# Mutating a minibinder against an Acinetobacter aldehyde-activating protein

The target is an aldehyde-activating protein from Acinetobacter.

Target sequence: MQQAKYHGSCLCGAVQYELLDDFNDIIQCHCQKCRKATGTAFATNAPVHKDIFKLVQGAAQLKAFASSPDAKRYFCGECGSPVYSVKDTAPEIYRIRIGLINEDIPHHIAKHAFVGSKANWDQILDDVPQFDAFPT

Starting minibinder: GLSKDQQKRFAKLIEKMKEAANELGLPYLEEFIKAFEEAVEAAKKGDKEAIKKKLKKAEEKFNEFLKEEKGFRDEDLIMDIYDNMQLIKFRQ

The two are predicted to dock like this:
């Protein structure tokens, strides 16, 4: 059995998952949907292939919200922690919310995406590249 | 190769991009579409070296599109494009 590289958990601990491999391309997304879904100025997420994401516990507590006809945002139904989102156009790709990961991550935020929708009450104080749209 | 379902999803995305480029007059998106189509064709054949080369070109054209077409704000389409390029990348 492959050893997990990372372990993620929601606030209450009911939803737990493992990542079986590393990830990169960490993005702070300032779009309106991400702000509303988190209740904060941005979501911090990274794309992973679904095959490295292993839900270990909490399938019954993991709830989905269809934020558009082709996109779902998964969260813990007990504590509200957002876990990942997925779109029907690429269902193999989960955009995980990396704040749930328990271990230190040896990577840094690579981009601020969709800053055209940024909360006016928040300031970006780092020198990480900012994009009105999302670069690759 | 790509599964039949994946091929249908890529074709639908390409059609969506072509409609946007035609409706809004987005020449940098048109250039990206050409490069993306080549990356998809390489992925259909399973040619790992061609995939790497064509995807790198598609990523360059995508960045150029985002830099040059600053008025384009379809966030869902942009994320669809990004996610599908990641799918091609993860095919090894």
């Amino acid at each position: 059995m492959q050893q997990a590289k990372y372990h993620g958990s929601c606030l209450c601990g009911a939803v737990q998952y493992e990542l079986l491999d590393d990830f990169n391309d960490i993005i702070q997304c300032h779009c309106q949907k991400c702000r509303k879904a988190t209740g904060t100025a941005f979501a911090t997420n990274a794309p992973v292939h679904k095959d490295i994401f292993k839900l270990v516990q909490g399938a019954a507590q993991l709830k989905a919200f269809a934020s558009s006809p082709d996109a779902k945002r998964y969260f813990c139904g007990e504590c509200g922690s957002p876990v990942y989102s997925v779109k029907d156009t690429a269902p193999e790709i989960y955009r995980i919310r990396i704040g749930l990961i328990n271990e230190d991550i040896p990577h840094h935020i690579a981009k601020h995406a969709f800053v055209g929708s940024k909360a006016n009450w928040d300031q970006i104080l780092d020198d990480v590249p900012q994009f009105d749209a999302f670069p690759t | 190769g790509l599964s039949k379902d994946q091929q249908k999803r890529f074709a639908k995305l390409i059609e969506k991009m072509k409609e946007a480029a035609n409706e809004l007059g987005l020449p940098y998106l048109e250039e990206f579409i050409k490069a993306f189509e080549e990356a998809v064709e390489a992925a259909k054949k399973g040619d790992k070296e061609a995939i790497k080369k064509k995807l790198k070109k598609a990523e360059e054209k995508f960045n150029e599109f985002l830099k040059e077409e600053k008025g384009f704000r379809d966030e869902d389409l942009i994320m669809d494009i990004y996610d599908n390029m990641q799918l091609i990348k993860f095919r090894q």

All structures and binding outcomes here are computed predictions, with no experiments behind them.

## Asp80→Glu

The Asp80→Glu mutant was predicted to perform worse than the starting design. On the binder's fourth helix, Asp80 had formed a salt bridge with the target's Lys87 and a hydrogen bond with Thr89, while lying near the like-charged Asp70. The mutant could not be placed reliably on the target. Glutamate keeps the charge but reaches farther, so length may matter here.

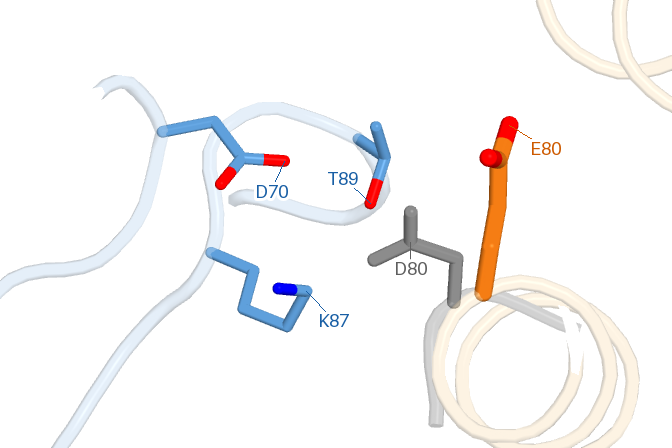
Asp80→Glu beside the target's Asp70, Lys87 and Thr89, with the old side chain gray, the new one orange and target residues blue. Each close-up shows one of several predicted models, with close polar atoms joined by dashes; only those that persist from model to model count as bonds in the text.

## Arg9→Glu

Set against the starting design, Arg9→Glu came out as the weaker predicted binder. From the first helix, Arg9 had rested against the target's Thr89 and Pro91, hydrogen-bonded to the Thr89 backbone and paired with Glu92. The mutant had no dependable binding position, plausibly because glutamate cannot donate that hydrogen bond and would repel Glu92.

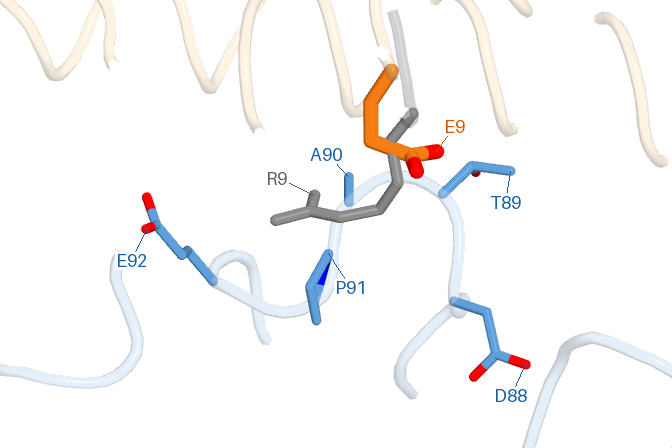
Arg9→Glu with the target loop from Asp88 to Glu92.

## Asp80→Thr + Gln86→Ile

Together, Asp80→Thr + Gln86→Ile made the design bind worse in the prediction, and its placement became uncertain. Threonine removed the charge that had paired with the target's Lys87, while isoleucine put a branched side chain where Gln86 had leaned on the target's Pro47. Neither mutation was tested alone, so either could have been responsible.

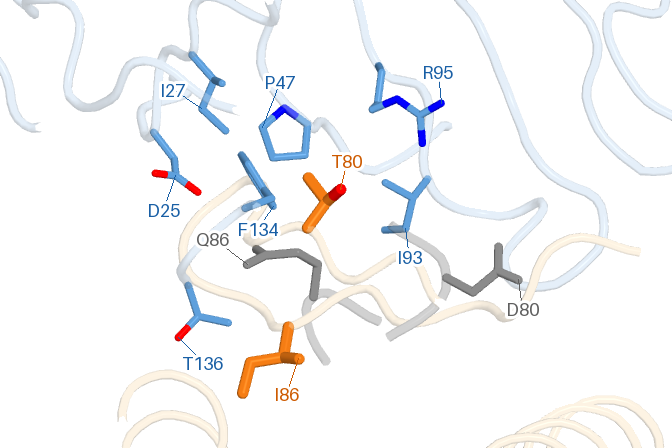
Asp80→Thr + Gln86→Ile laid onto the earlier design's pose, with target residues including Ile27, Pro47, Ile93 and Arg95.

## Asn63→Leu

Asn63→Leu pushed predicted binding downward. Asn63, on the third helix, had made no consistent contact with the target, yet replacing it left the model unsure where the binder belonged. The contacts do not explain this result.

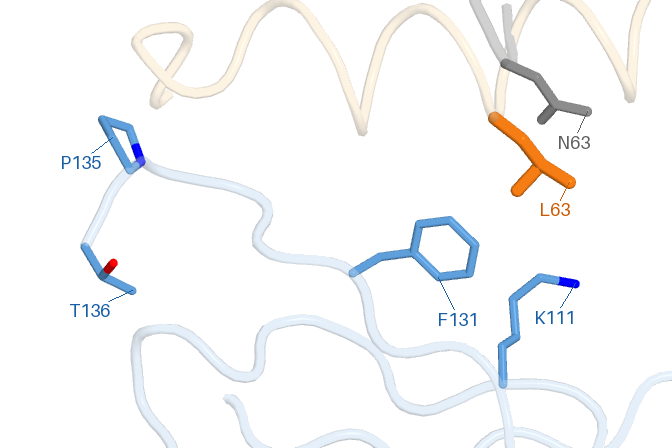
Asn63→Leu with the target's Lys111, Phe131, Pro135 and Thr136.

## Phe62→Tyr

The Phe62→Tyr mutant performed far better than the starting design in the prediction and became the best design so far. Phe62, also on the third helix, had had no lasting contact with the target. Tyrosine hydrogen-bonded to the backbone of the target's Phe134 and lay against Phe134, Pro135 and Thr136, at the end of the chain. The binder's Met79 and Gln86 also picked up the target's Lys87 and Ile93, respectively. Since the only addition was a hydroxyl, its hydrogen bond probably held the ring against the target's tail.

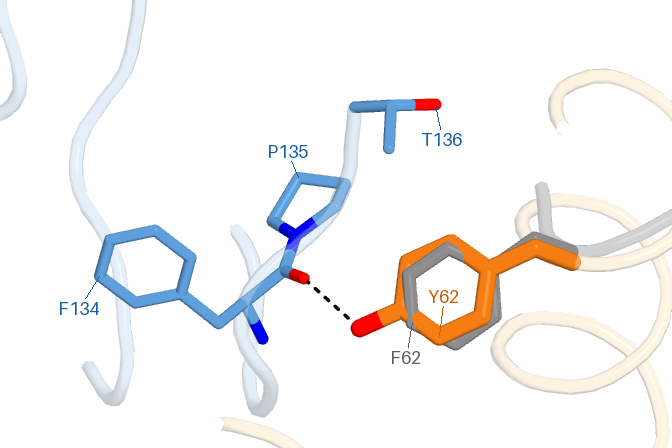
Phe62→Tyr with the target's Phe134, Pro135 and Thr136.

## Tyr62→Thr

Compared with the best design so far, Tyr62→Thr was expected to bind far more weakly. The mutant had no trustworthy placement on the target. Threonine also has a hydroxyl, but it is probably too short to reach the backbone of the target's Phe134, and it has no ring to lay against Pro135.

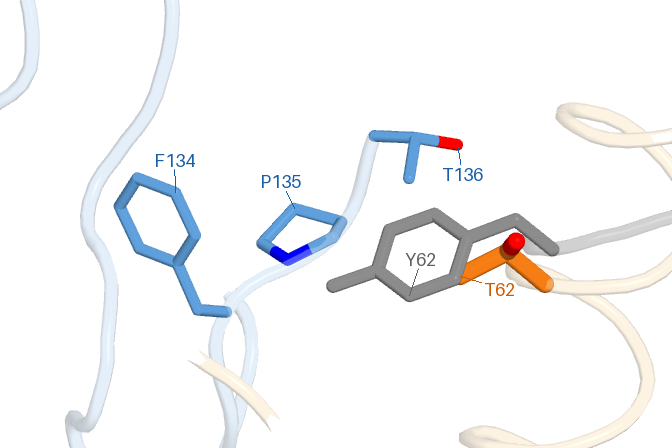
Tyr62→Thr with the target's Phe134, Pro135 and Thr136.

## Tyr62→Arg

Tyr62→Arg made for a far worse predicted binder. Arginine lost tyrosine's hold on the target's tail and ended up near the target's Lys111, another positive charge. The binder shifted: its Asn63 gave up hydrogen bonds to the target's Thr136 and, along with its Lys67, met Phe131 instead. Length and hydrogen-bonding ability were apparently no substitute for tyrosine's shape.

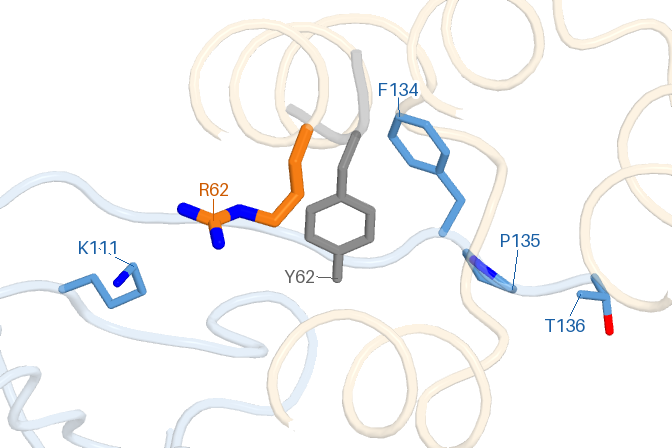
Tyr62→Arg with the target's Lys111, Phe134, Pro135 and Thr136.

## Asp80→Tyr

Asp80→Tyr sent modelled binding sharply downward, with no reliable arrangement of the complex. A bulky, neutral ring could not keep aspartate's salt bridge to the target's Lys87 and may have crowded Thr89. Taken with the glutamate result, this suggested a site that needs both a short side chain and a negative charge.

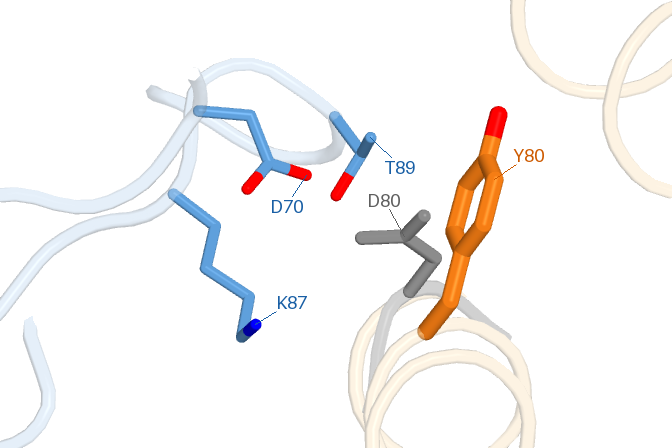
Asp80→Tyr with the target's Asp70, Lys87 and Thr89.

## Ile78→Tyr

Against the target, the Ile78→Tyr mutant was predicted to outperform the best design so far, and it was carried forward. On the fourth helix, isoleucine had touched the target's Phe114 and Phe134. Tyrosine kept Phe114 and exchanged Phe134 for Ala133, while the binder's Tyr82 settled against the target's Ile27. A broad ring may cover this nonpolar patch better. The gain came even though the binder's Asn63 lost its hydrogen bonds to the target's Thr136, and its Asp76 lost a salt bridge to Lys33.

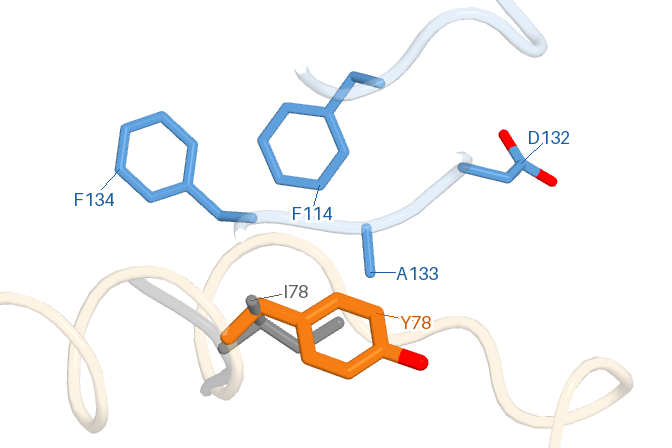
Ile78→Tyr with the target's Phe114, Asp132, Ala133 and Phe134.

## Gln6→Tyr

Next to the best design so far, Gln6→Tyr was a far weaker binder by prediction. Tyrosine kept this first-helix position's hydrogen bond to the target's Glu92 and pressed against that residue too. However, the binder's Arg9 stopped resting on the target's Thr89 and Pro91, and its Arg73 lost a salt bridge to Asp132. The larger ring may have disturbed the wider fit, a cost that new contacts from the binder's Asp83 did not repay.

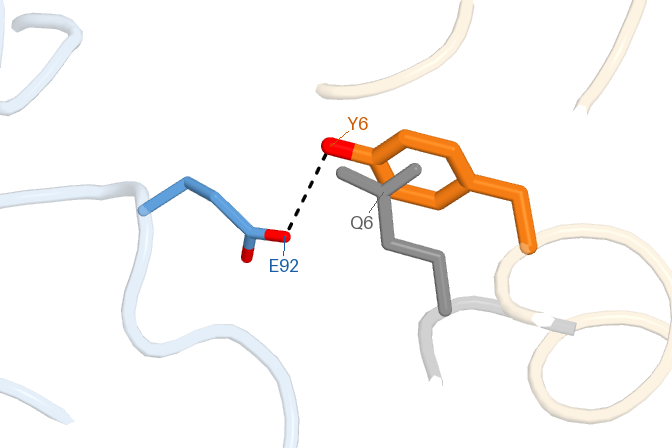
Gln6→Tyr with the target's Glu92.

## Leu87→Lys

Leu87→Lys left the design binding far worse in the model, without a credible position on the target. On the fourth helix, Leu87 had nestled against the target's Glu92 and Ile93. A lysine might seem a good partner for Glu92, but the nonpolar fit against Ile93 probably mattered more, and burying a charge there would be costly.

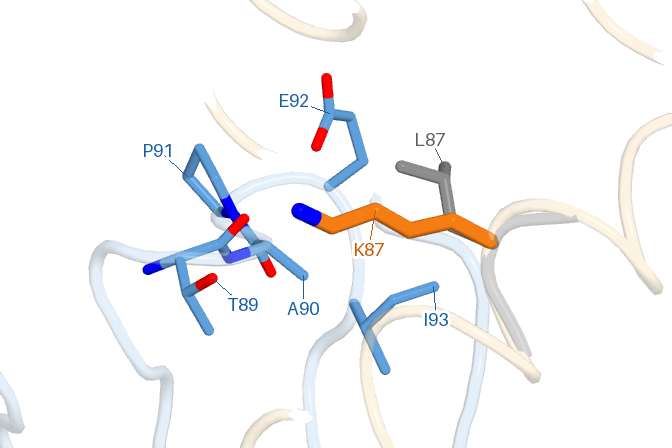
Leu87→Lys laid onto the earlier design's pose, with the target's Thr89 through Ile93.

## Tyr62→Ala + Met85→Leu

The pair Tyr62→Ala + Met85→Leu drove predicted binding steeply down. Both positions let go of the target's tail: alanine kept none of Tyr62's contacts, and leucine lost fourth-helix Met85's contact with the target's Thr136. The binder's Leu66 also left the target's Pro135. The other position 62 mutants make losing tyrosine a likely cause, but the share due to Met85→Leu is unknown.

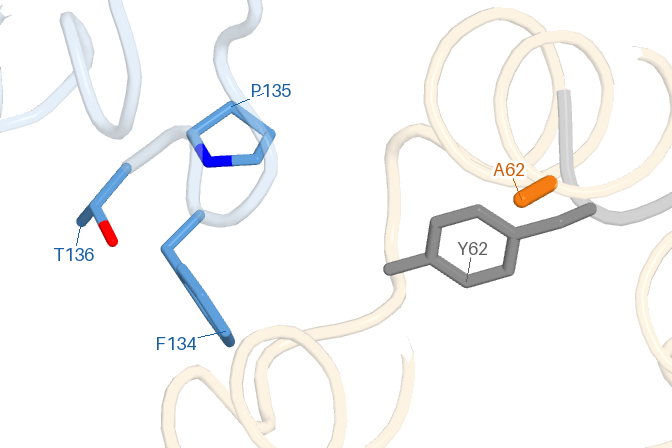
Tyr62→Ala with the target's Phe134, Pro135 and Thr136.

## Asp76→Glu

The Asp76→Glu mutant performed on par with the best design so far in the prediction and was not kept. At this fourth-helix position, glutamate preserved the salt bridge to the target's Lys87 and added one to Lys33, but also came close to the target's negative Asp70. Attraction and repulsion may have roughly cancelled.

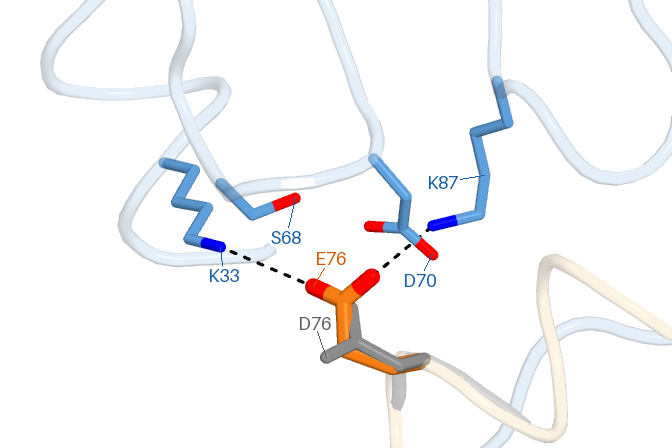
Asp76→Glu with the target's Lys33, Ser68, Asp70 and Lys87.

## Arg91→Met

Weighed against the best design so far, Arg91→Met was the tighter predicted binder and took its place. Neither arginine nor methionine, near the end of the fourth helix, made a steady contact with the target, so the contacts offer no explanation.

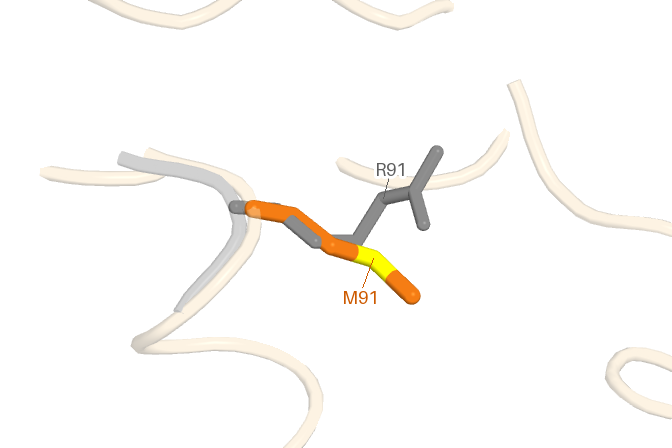
Arg91→Met, with no target residue close enough to be drawn.

## Tyr62→Phe

Tyr62→Phe made the design a far poorer binder in the model. Without the hydroxyl, the hydrogen bond to the backbone of the target's Phe134 vanished, and the ring no longer stayed against Pro135 and Thr136. The binder's Leu66 lost the target's Ala133 as well. This reversal supported the idea that the hydroxyl anchors the ring, even in a design improved elsewhere.

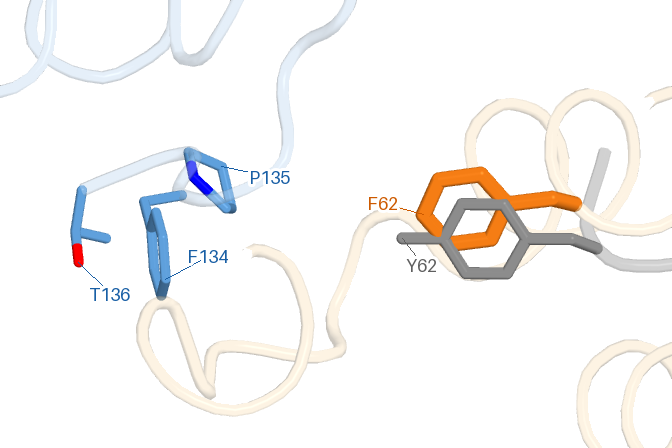
Tyr62→Phe with the target's Phe134, Pro135 and Thr136.

## Asp83→Gly

Asp83→Gly left predicted binding about where it was and was not adopted. Asp83, on the fourth helix, had formed a salt bridge with the target's Arg95, whereas glycine only grazed Ala90 and Ile93. The binder's Tyr82 came against Arg95 and lost its hydrogen bond to the target's Asp25. The salt bridge seemed dispensable, perhaps because neighbors adjusted or because it had barely repaid the cost of pulling charges out of water.

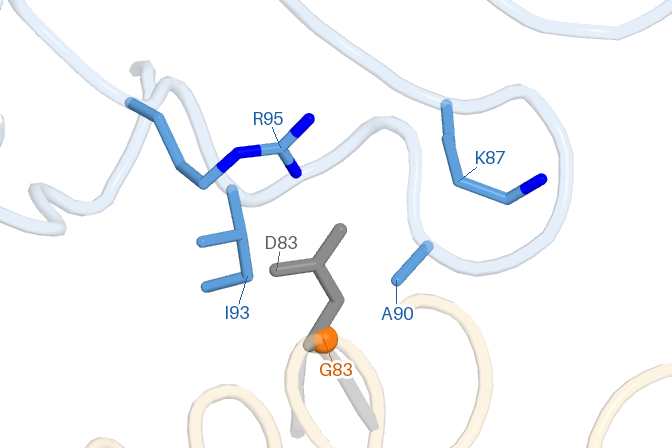
Asp83→Gly with the target's Lys87, Ala90, Ile93 and Arg95.

## Asn84→Leu

In the prediction, the Asn84→Leu mutant did about as well as the best design so far, which stayed unchanged. The fourth-helix asparagine had hydrogen-bonded to the target's Thr89. Leucine lay against Thr89 and Ala90 instead, while the binder's Asp80 regained a hydrogen bond to Thr89. Polar and nonpolar contacts appeared to be a fair trade here.

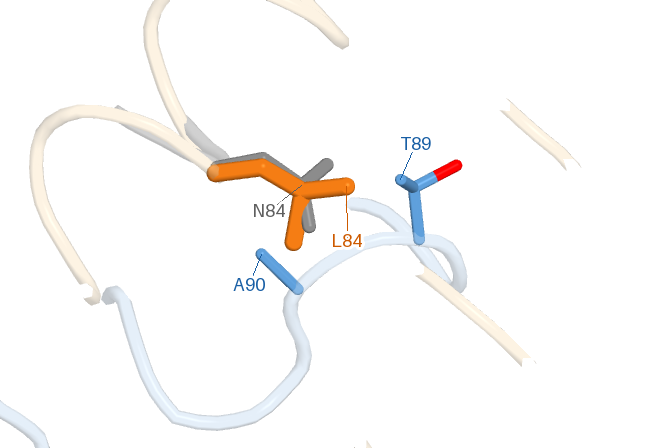
Asn84→Leu with the target's Thr89 and Ala90.

## Arg73→Lys

Arg73→Lys and the best design so far were expected to bind about equally, so arginine stayed. From the loop before the fourth helix, Arg73 had formed a salt bridge with the target's Asp132, which lysine only brushed. That pairing probably contributed little, as is common for charges on flexible loops.

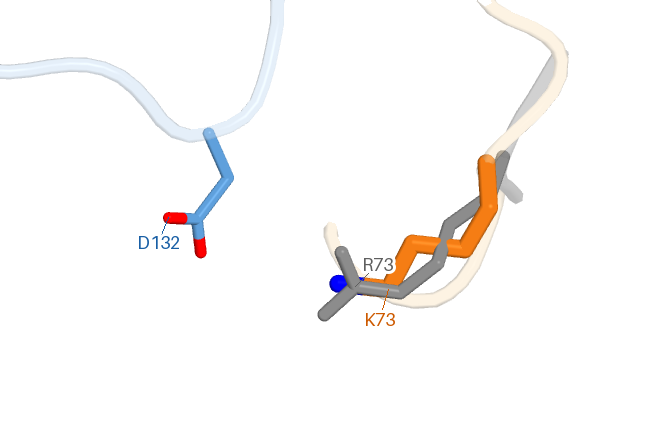
Arg73→Lys with the target's Asp132.

## Asp83→Leu + Gln86→Met

Asp83→Leu + Gln86→Met made the design bind better in the prediction, and both mutations were kept. Leucine gave up the salt bridge to the target's Arg95 and fitted against Lys87, Ile93 and Arg95. Lysine and arginine have long hydrocarbon stems, so they can help form a nonpolar surface. Methionine kept glutamine's contact with the target's Pro47, while the binder's Met79 lost Phe114. Better nonpolar coverage is a plausible explanation, though neither mutation can be credited alone.

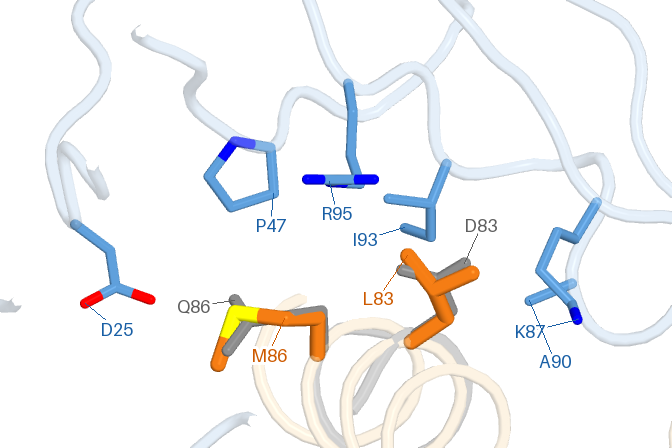
Asp83→Leu + Gln86→Met with the target's Asp25, Pro47, Lys87, Ala90, Ile93 and Arg95.

## The final design

The best design overall carried Phe62→Tyr + Ile78→Tyr + Asp83→Leu + Gln86→Met + Arg91→Met. It was predicted to bind far better than the starting design, with a confidently modelled interface.

Final sequence: GLSKDQQKRFAKLIEKMKEAANELGLPYLEEFIKAFEEAVEAAKKGDKEAIKKKLKKAEEKYNEFLKEEKGFRDEDLYMDIYLNMMLIKFMQ

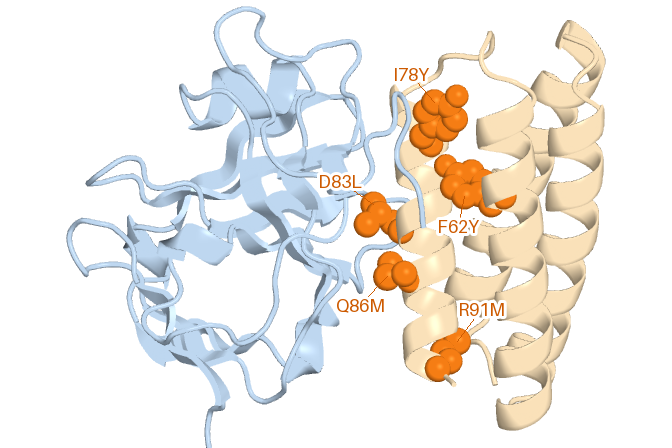
The final complex, with the target pale blue, the binder pale orange and the side chains that differ from the start as orange spheres.

## What this target wants from a binder

The predictions favored a largely nonpolar face on the binder's fourth helix. Tyr78 covered the target's Phe114 and Ala133, Leu87 met Ile93, and Leu83 and Met86, favored as a pair, lay against Ile93 and Pro47, respectively. Met79, Tyr82 and Phe90 filled out this face but were never mutated. Met91 helped for no visible reason.

Around that face, the predictions favored specific polar partners. The clearest was tyrosine at binder position 62, its ring against the target's tail and its hydroxyl bonded to the Phe134 backbone. The short, negative Asp80 suited the target's Lys87, while Gln6 and the positive Arg9 suited its Glu92. Binder positions 73, 76 and 84 tolerated the alternatives tried, and the salt bridges from Arg73 and Asp83 appeared optional.

The predictions argued against replacing the binder's Tyr62, lengthening or enlarging Asp80, reversing the charge of Arg9, or putting a bulky ring at position 6, lysine at position 87 or leucine at position 63.